# Reading a minibinder interface, mutation by mutation

The target is a bAvd-like domain-containing protein from the Parcubacteria group. Its site is a stretch of helical surface where nonpolar and charged side chains mix, and a 78-residue minibinder lays its second helix along it.

Target sequence: MDNNHNFEKLDIPLLTILFVIYESAHKMIFSLPKFERYTLGEKMENAVLSAMEFTIMANSASKLEKERILSQINAKIELLKILYRLALNCQMIDSWEYLEIEKNLQEAGRQAMGWLKYERNSK

Starting binder: SELERRQRLLPRLAANIKKQGARHARLTKKYNAVRPSAEGRRLKRQVHAAIANHLIAKLDRQDQADHLEFYLDEQAQQ

All structures and effects on binding here are a prediction model's presumably sensible estimates, and none has been measured. Residues named with numbers of 78 or above belong to the target and the rest to the binder. Mutations sit in the second helix unless noted.

## H48->L and H67->M

H48 rests against target W96 and hydrogen-bonds to it, while H67 hydrogen-bonds to E78 and touches M113. In predicted binding, is making both nonpolar an improvement or a regression?

A large regression, with no reliable placement of the binder. Neither new side chain can replace histidine's hydrogen bonds, a plausible cause, though either mutation could be responsible.

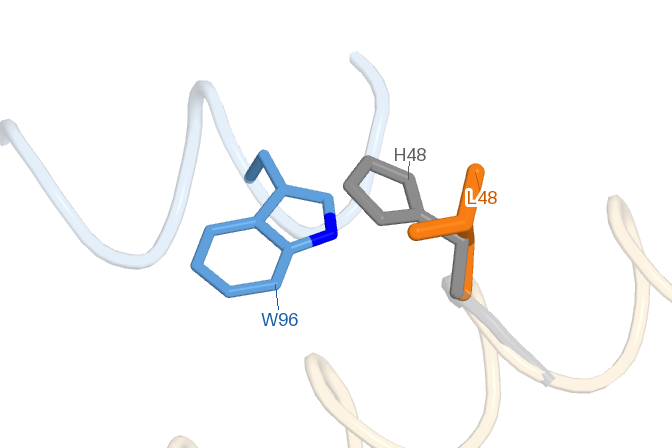
H48->L beside target W96, overlaid on the earlier pose, with the old side chain gray, the new one orange and the target blue. The close-ups each come from a single predicted structure, whose polar contacts are dashed; the text follows the consensus of the predictions, so the two can differ.

## H48->V, A49->T and D73->E

H48 holds target W96, A49 grazes S95 and W96, and D73 forms a salt bridge with K117. Is this design expected to bind worse than the start?

Yes, far worse, and its position on the target is uncertain. Both designs lacking H48 fare badly, which suggests that it matters. Valine and threonine also branch close to the backbone, which tends to destabilize helices.

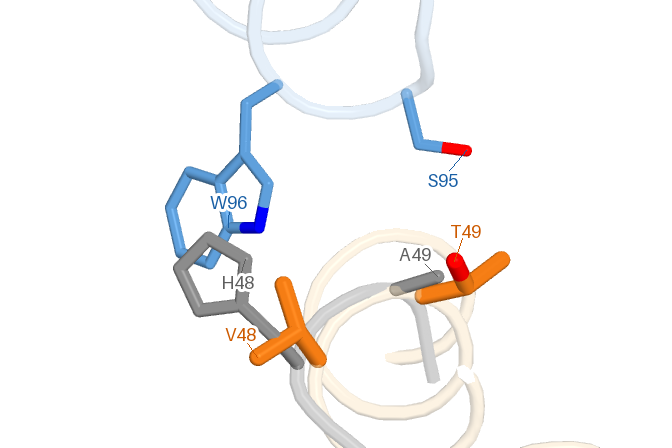
H48->V and A49->T near target S95 and W96, overlaid on the earlier pose.

## L59->G and F70->I

L59 nestles among target L99, E102, K103 and Q106, and F70 lies on M113 and L116. Is the modelled effect of shrinking both on affinity positive, negative or null?

Strongly negative, and no dependable complex emerges. Glycine has no side chain to bury and isoleucine lacks the broad ring, so two packing sites probably suffer together.

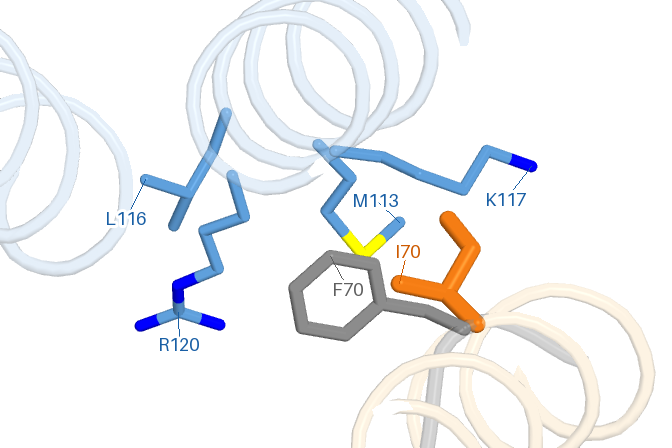
F70->I overlaid on the earlier pose, with target M113, L116, K117 and R120.

## I51->M and Q62->T

I51 leans on target W96, while Q62 only skims Q106 and R110. True or false: these mutations cost some predicted binding?

False; binding is about the same, and the start remains the best design so far. M51 still meets W96 and T62 stays peripheral, so the interface seems little changed.

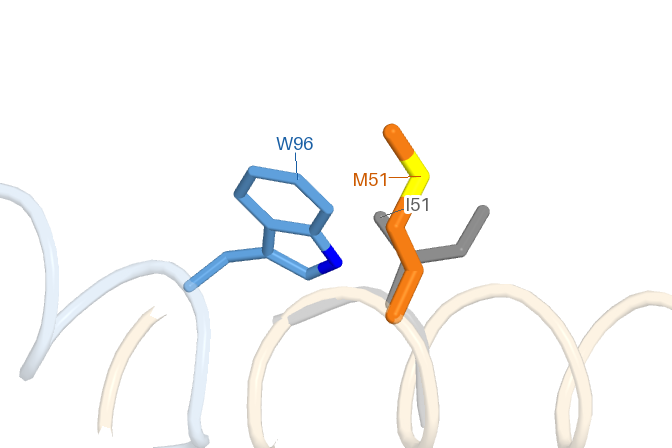
I51->M beside target W96.

## I51->K and D73->F

One mutation puts a charge where I51 touches target W96, and the other removes the charge pairing D73 with K117. Does computed binding improve or regress?

It improves, and both mutations are carried forward. F73 lies across K117, R120 and N121, binder E69 takes over the salt bridge to K117, and K51 still touches W96, although H67 leaves M113. The ring probably benefits from covering the hydrocarbon stems of lysine and arginine, but its share is not isolated.

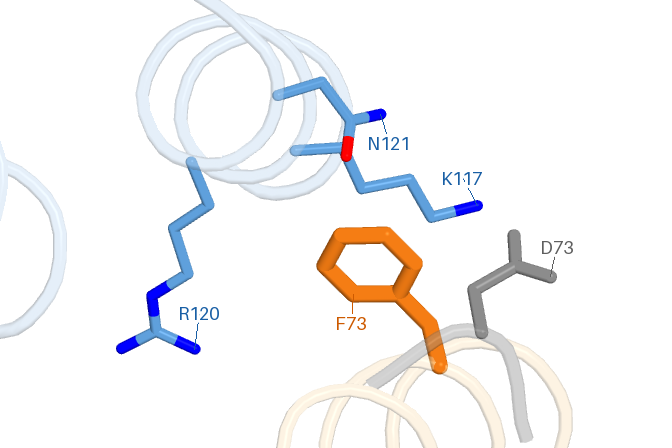
D73->F with target K117, R120 and N121.

## R45->K and H67->K

R45 has no lasting contact with the target, while H67 touches and hydrogen-bonds to E78. Is a design with lysine at both predicted to bind worse?

No, better, and it becomes the best design so far. K67 makes a salt bridge with E78, despite approaching the positive K81, and K45 remains unengaged. The charge pair may help, but the gain could also come from position 45.

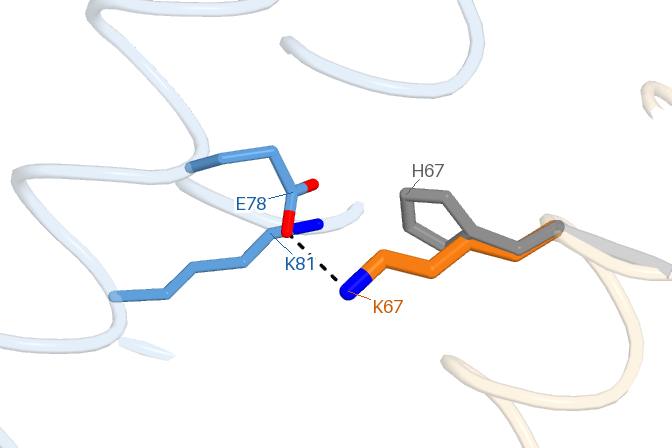
H67->K with target E78 and K81.

## N53->D, E69->Q and F73->Q

N53 hydrogen-bonds to target S95, E69 pairs with K117, and F73 covers K117, R120 and N121. Is the expected effect on affinity positive, negative or null?

Negative. D53 keeps its hydrogen bond, but Q69 loses the salt bridge, and Q73 reaches only K117, hydrogen-bonding to it. A looser hold around K117 is the likely cost.

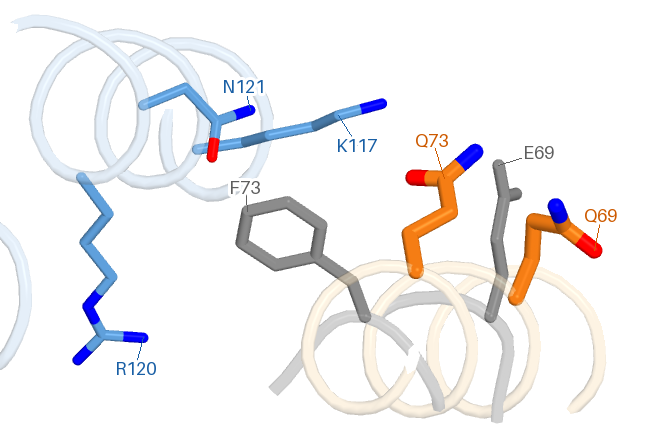
F73->Q and E69->Q with target K117, R120 and N121.

## D60->P and F73->H

D60 forms a salt bridge with target R85, and F73 spans K117, R120 and N121. True or false: these replacements reduce modelled binding?

True, by a wide margin. P60 merely brushes Q106, while H73 touches K117 and hydrogen-bonds to N121. Binder L59 also loses K103, and D63 its packing against K81, hinting that proline distorts the helix besides removing a charge pair.

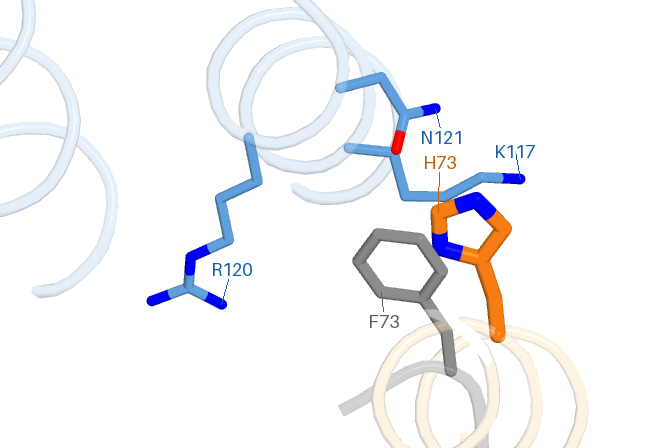
F73->H with target K117, R120 and N121.

## L59->R, D60->A and D66->L

L59 sits among target L99, E102, K103 and Q106, while D60 and D66 pair with R85 and R110. Is this an improvement or a regression in predicted binding?

A large regression. Both salt bridges vanish, although L66 touches G109 and R110. R59 hydrogen-bonds to the backbone of L99 but stops packing against E102 and Q106. Removing two acids and adding a base probably suits this arginine-bearing surface poorly.

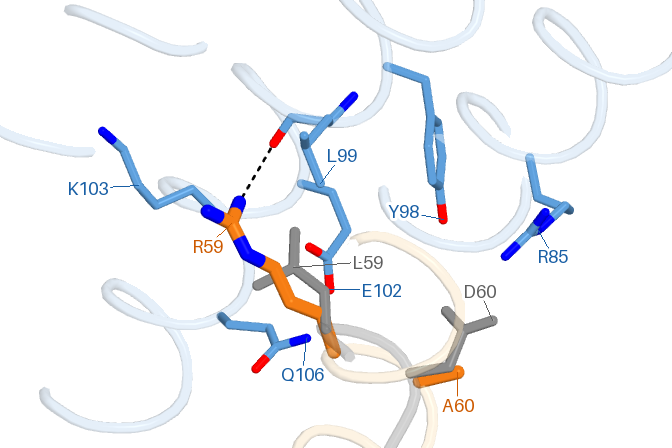
L59->R and D60->A with target R85, L99, E102, K103 and Q106.

## D66->E and K67->R

D66 pairs with target R110, and K67 with E78. Is the mutated design computed to bind worse than the best design so far?

No, it is roughly equivalent, and is not carried forward. E66 and R67 keep both salt bridges, suggesting that these positions tolerate a longer side chain of the same charge.

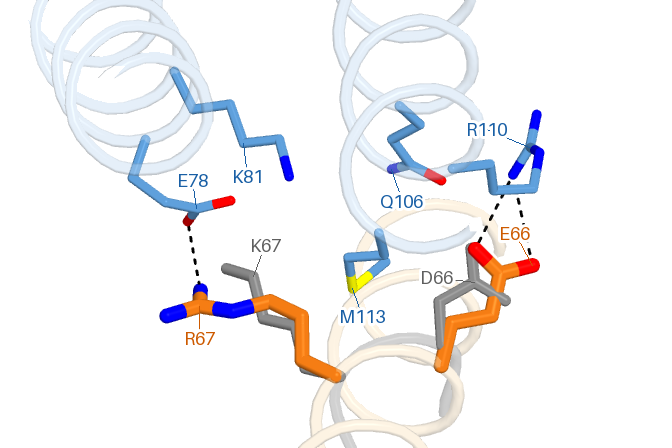
D66->E and K67->R with target E78, K81 and R110.

## L55->G, L59->Y and D60->L

L55 touches target W96 and L99, L59 fits between L99 and Q106, and D60 pairs with R85. Is the predicted change in affinity positive, negative or null?

Negative. G55 and L60 make only glancing contacts, and Y59 retains leucine's partners except E102. Thinner packing and the missing salt bridge could each contribute.

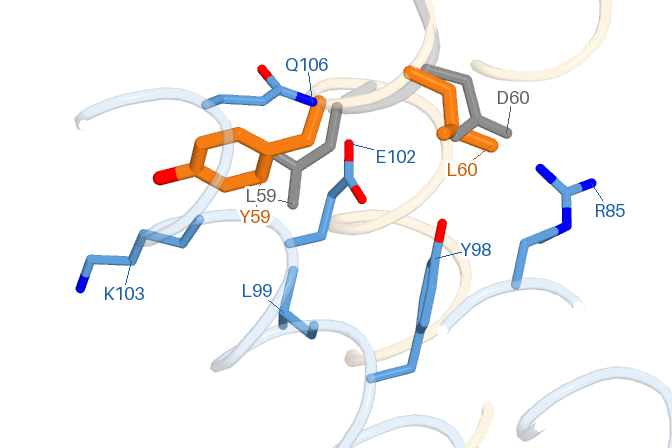
L59->Y and D60->L with target R85, L99, E102, K103 and Q106.

## D60->L, Q62->F and F70->M

D60 pairs with target R85, Q62 skims Q106 and R110, and F70 rests on M113, L116 and K117. True or false: this design should be expected to lose binding?

True; the loss is large, and the binder cannot be placed with confidence. The previous design carries D60->L with less damage, so suspicion falls on losing the ring at 70 or adding one at 62.

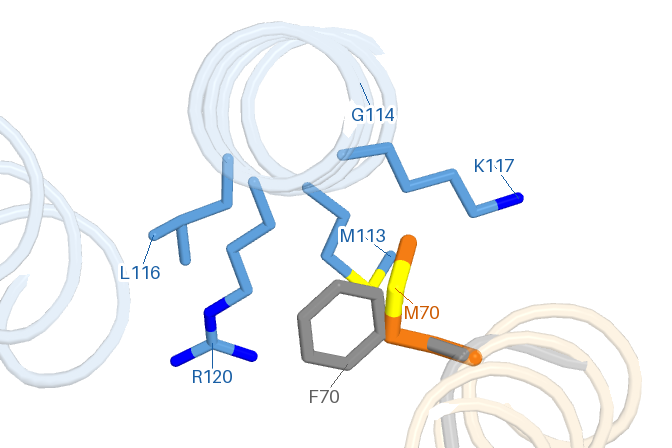
F70->M overlaid on the earlier pose, with target M113, L116 and K117.

## L59->Y, K67->H and F73->Q

L59 contacts target L99, E102, K103 and Q106, K67 pairs with E78, and F73 covers K117, R120 and N121. Does modelled binding improve or regress?

It regresses. Y59 again misses E102, Q73 again reaches only K117, and H67 hydrogen-bonds to E78 and touches M113. Tyrosine and glutamine each recur from a weaker design, making them plausible causes.

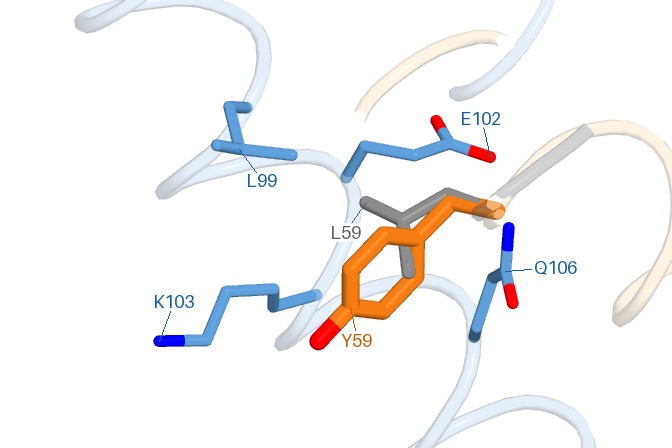
L59->Y with target L99, E102, K103 and Q106.

## K51->M, I56->V and L59->H

K51 leans on target W96, I56 fits against S95, Y98 and L99, and L59 continues that packing toward Q106. Is this design predicted to bind worse?

Yes, much worse. M51 keeps W96, but V56 loses S95, and H59 no longer packs against E102 or Q106. Since an earlier design tolerates M51, the reduced packing at 56 and 59 is the likelier cause.

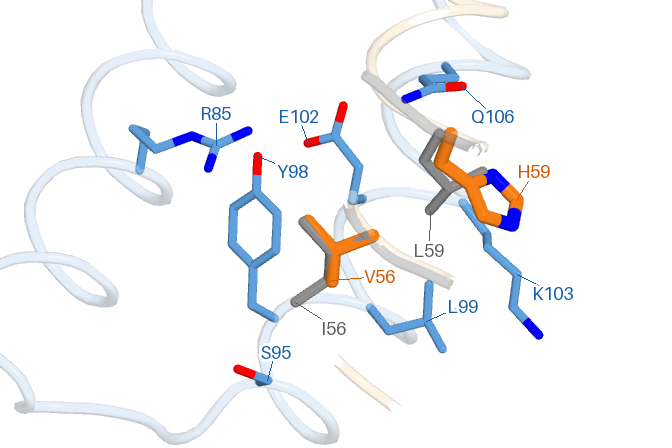
L59->H and I56->V with target S95, Y98, L99, E102 and Q106.

## I56->H and F73->S

I56 meets target S95, Y98 and L99, while F73 meets K117, R120 and N121. Is the computed effect on affinity positive, negative or null?

Negative. H56 keeps those neighbors and adds a hydrogen bond to the backbone of S95, yet binder A52 and N53 lose their contacts with S95, and H48 loses its backbone hydrogen bond to W96. S73 touches only K117. Histidine may nudge the helix aside, while serine is probably too small to replace a ring.

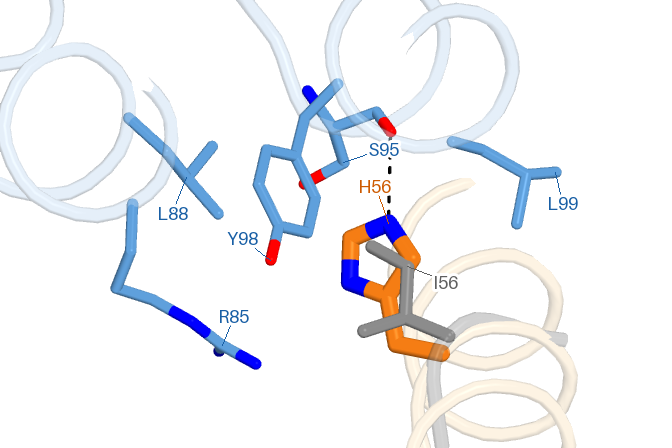
I56->H with target R85, L88, S95, Y98 and L99.

## D63->P and F70->Y

D63 pairs with target K81 near the acidic E78 and E102, and F70 lies on M113, L116 and K117. True or false: these mutations cost predicted binding?

True, a great deal, and no trustworthy arrangement remains. Proline removes a salt bridge and may bend the helix, while tyrosine brings a hydroxyl to a largely nonpolar patch. Their effects cannot be separated.

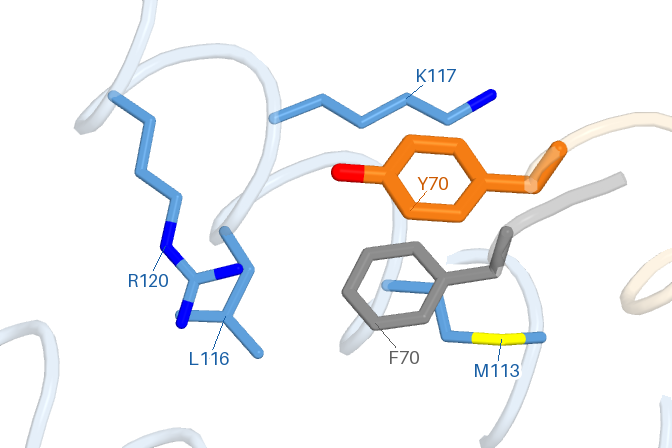
F70->Y overlaid on the earlier pose, with target M113, L116, K117 and R120.

## P36->G, S37->G and K67->H

P36 and S37 lie in a binder loop without persistent target contacts, and K67 pairs with E78. In expected binding, is this an improvement or a regression?

An improvement, and all three mutations are kept. H67 touches and hydrogen-bonds to E78, while the glycines stay out of the interface. The contacts do not explain the gain, since the opposite swap at 67 also accompanies one. A more flexible loop may let the helices settle differently.

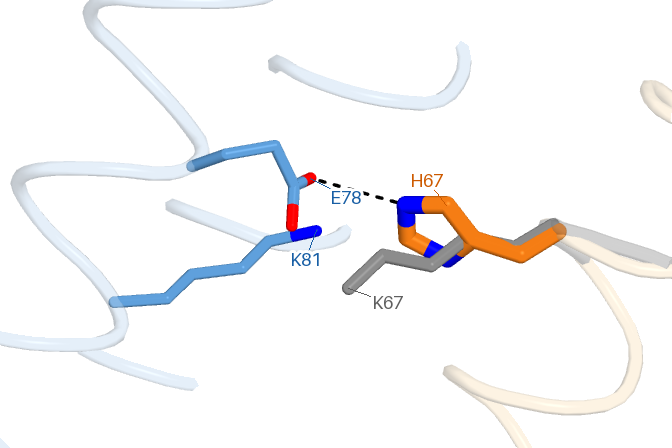
K67->H with target E78 and K81.

## D60->N and E69->D

D60 and E69 form salt bridges with target R85 and K117. Is this design modelled as binding worse than the best design so far?

No, it is on par, and is not adopted. N60 hydrogen-bonds to R85 and D69 still pairs with K117, so a neutral polar partner for R85 appears sufficient.

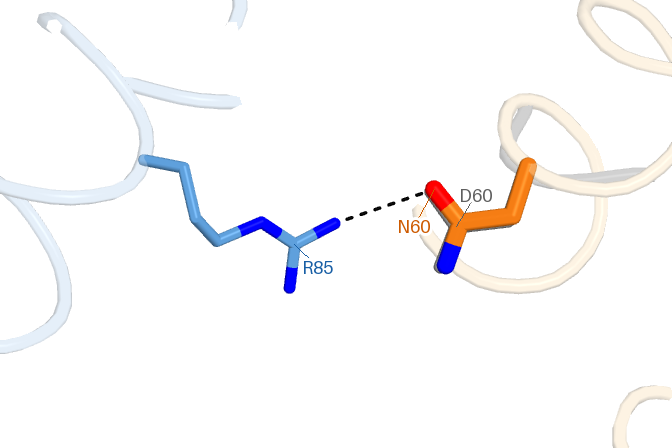
D60->N beside target R85.

## The design with P36->G, S37->G, R45->K, I51->K and D73->F

The best design overall carries these five mutations, with position 67 back at histidine. It is predicted to bind far better than the start, through a confidently modelled interface.

Final binder: SELERRQRLLPRLAANIKKQGARHARLTKKYNAVRGGAEGRRLKKQVHAAKANHLIAKLDRQDQADHLEFYLFEQAQQ

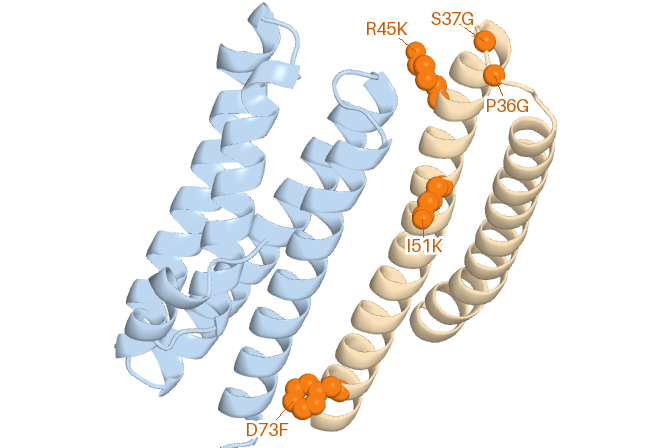
The final complex, with the target pale blue, the binder pale orange and side chains that differ from the start as orange spheres.

## What this target wants

The predictions favor an unbroken helix with packing at both ends and polar partners between. At one end, they favor H48 against target W96, followed by aliphatic L55, I56 and L59 around L99. Position 51 accepts isoleucine, methionine or lysine. At the other end, they favor F70 on M113 and L116, and F73 across K117, R120 and N121, with an acid at 69 pairing with K117.

In between, the favored designs offer aspartate or asparagine at 60 to target R85, aspartate at 63 to K81, either acid at 66 to R110, and histidine, lysine or arginine at 67 to E78.

The predictions weigh against proline or glycine in the contact helix, nonpolar replacements for H48 or D60, and swaps at I56, L59, F70 or F73. Because every design changes several residues, each of these preferences is an inference from combinations.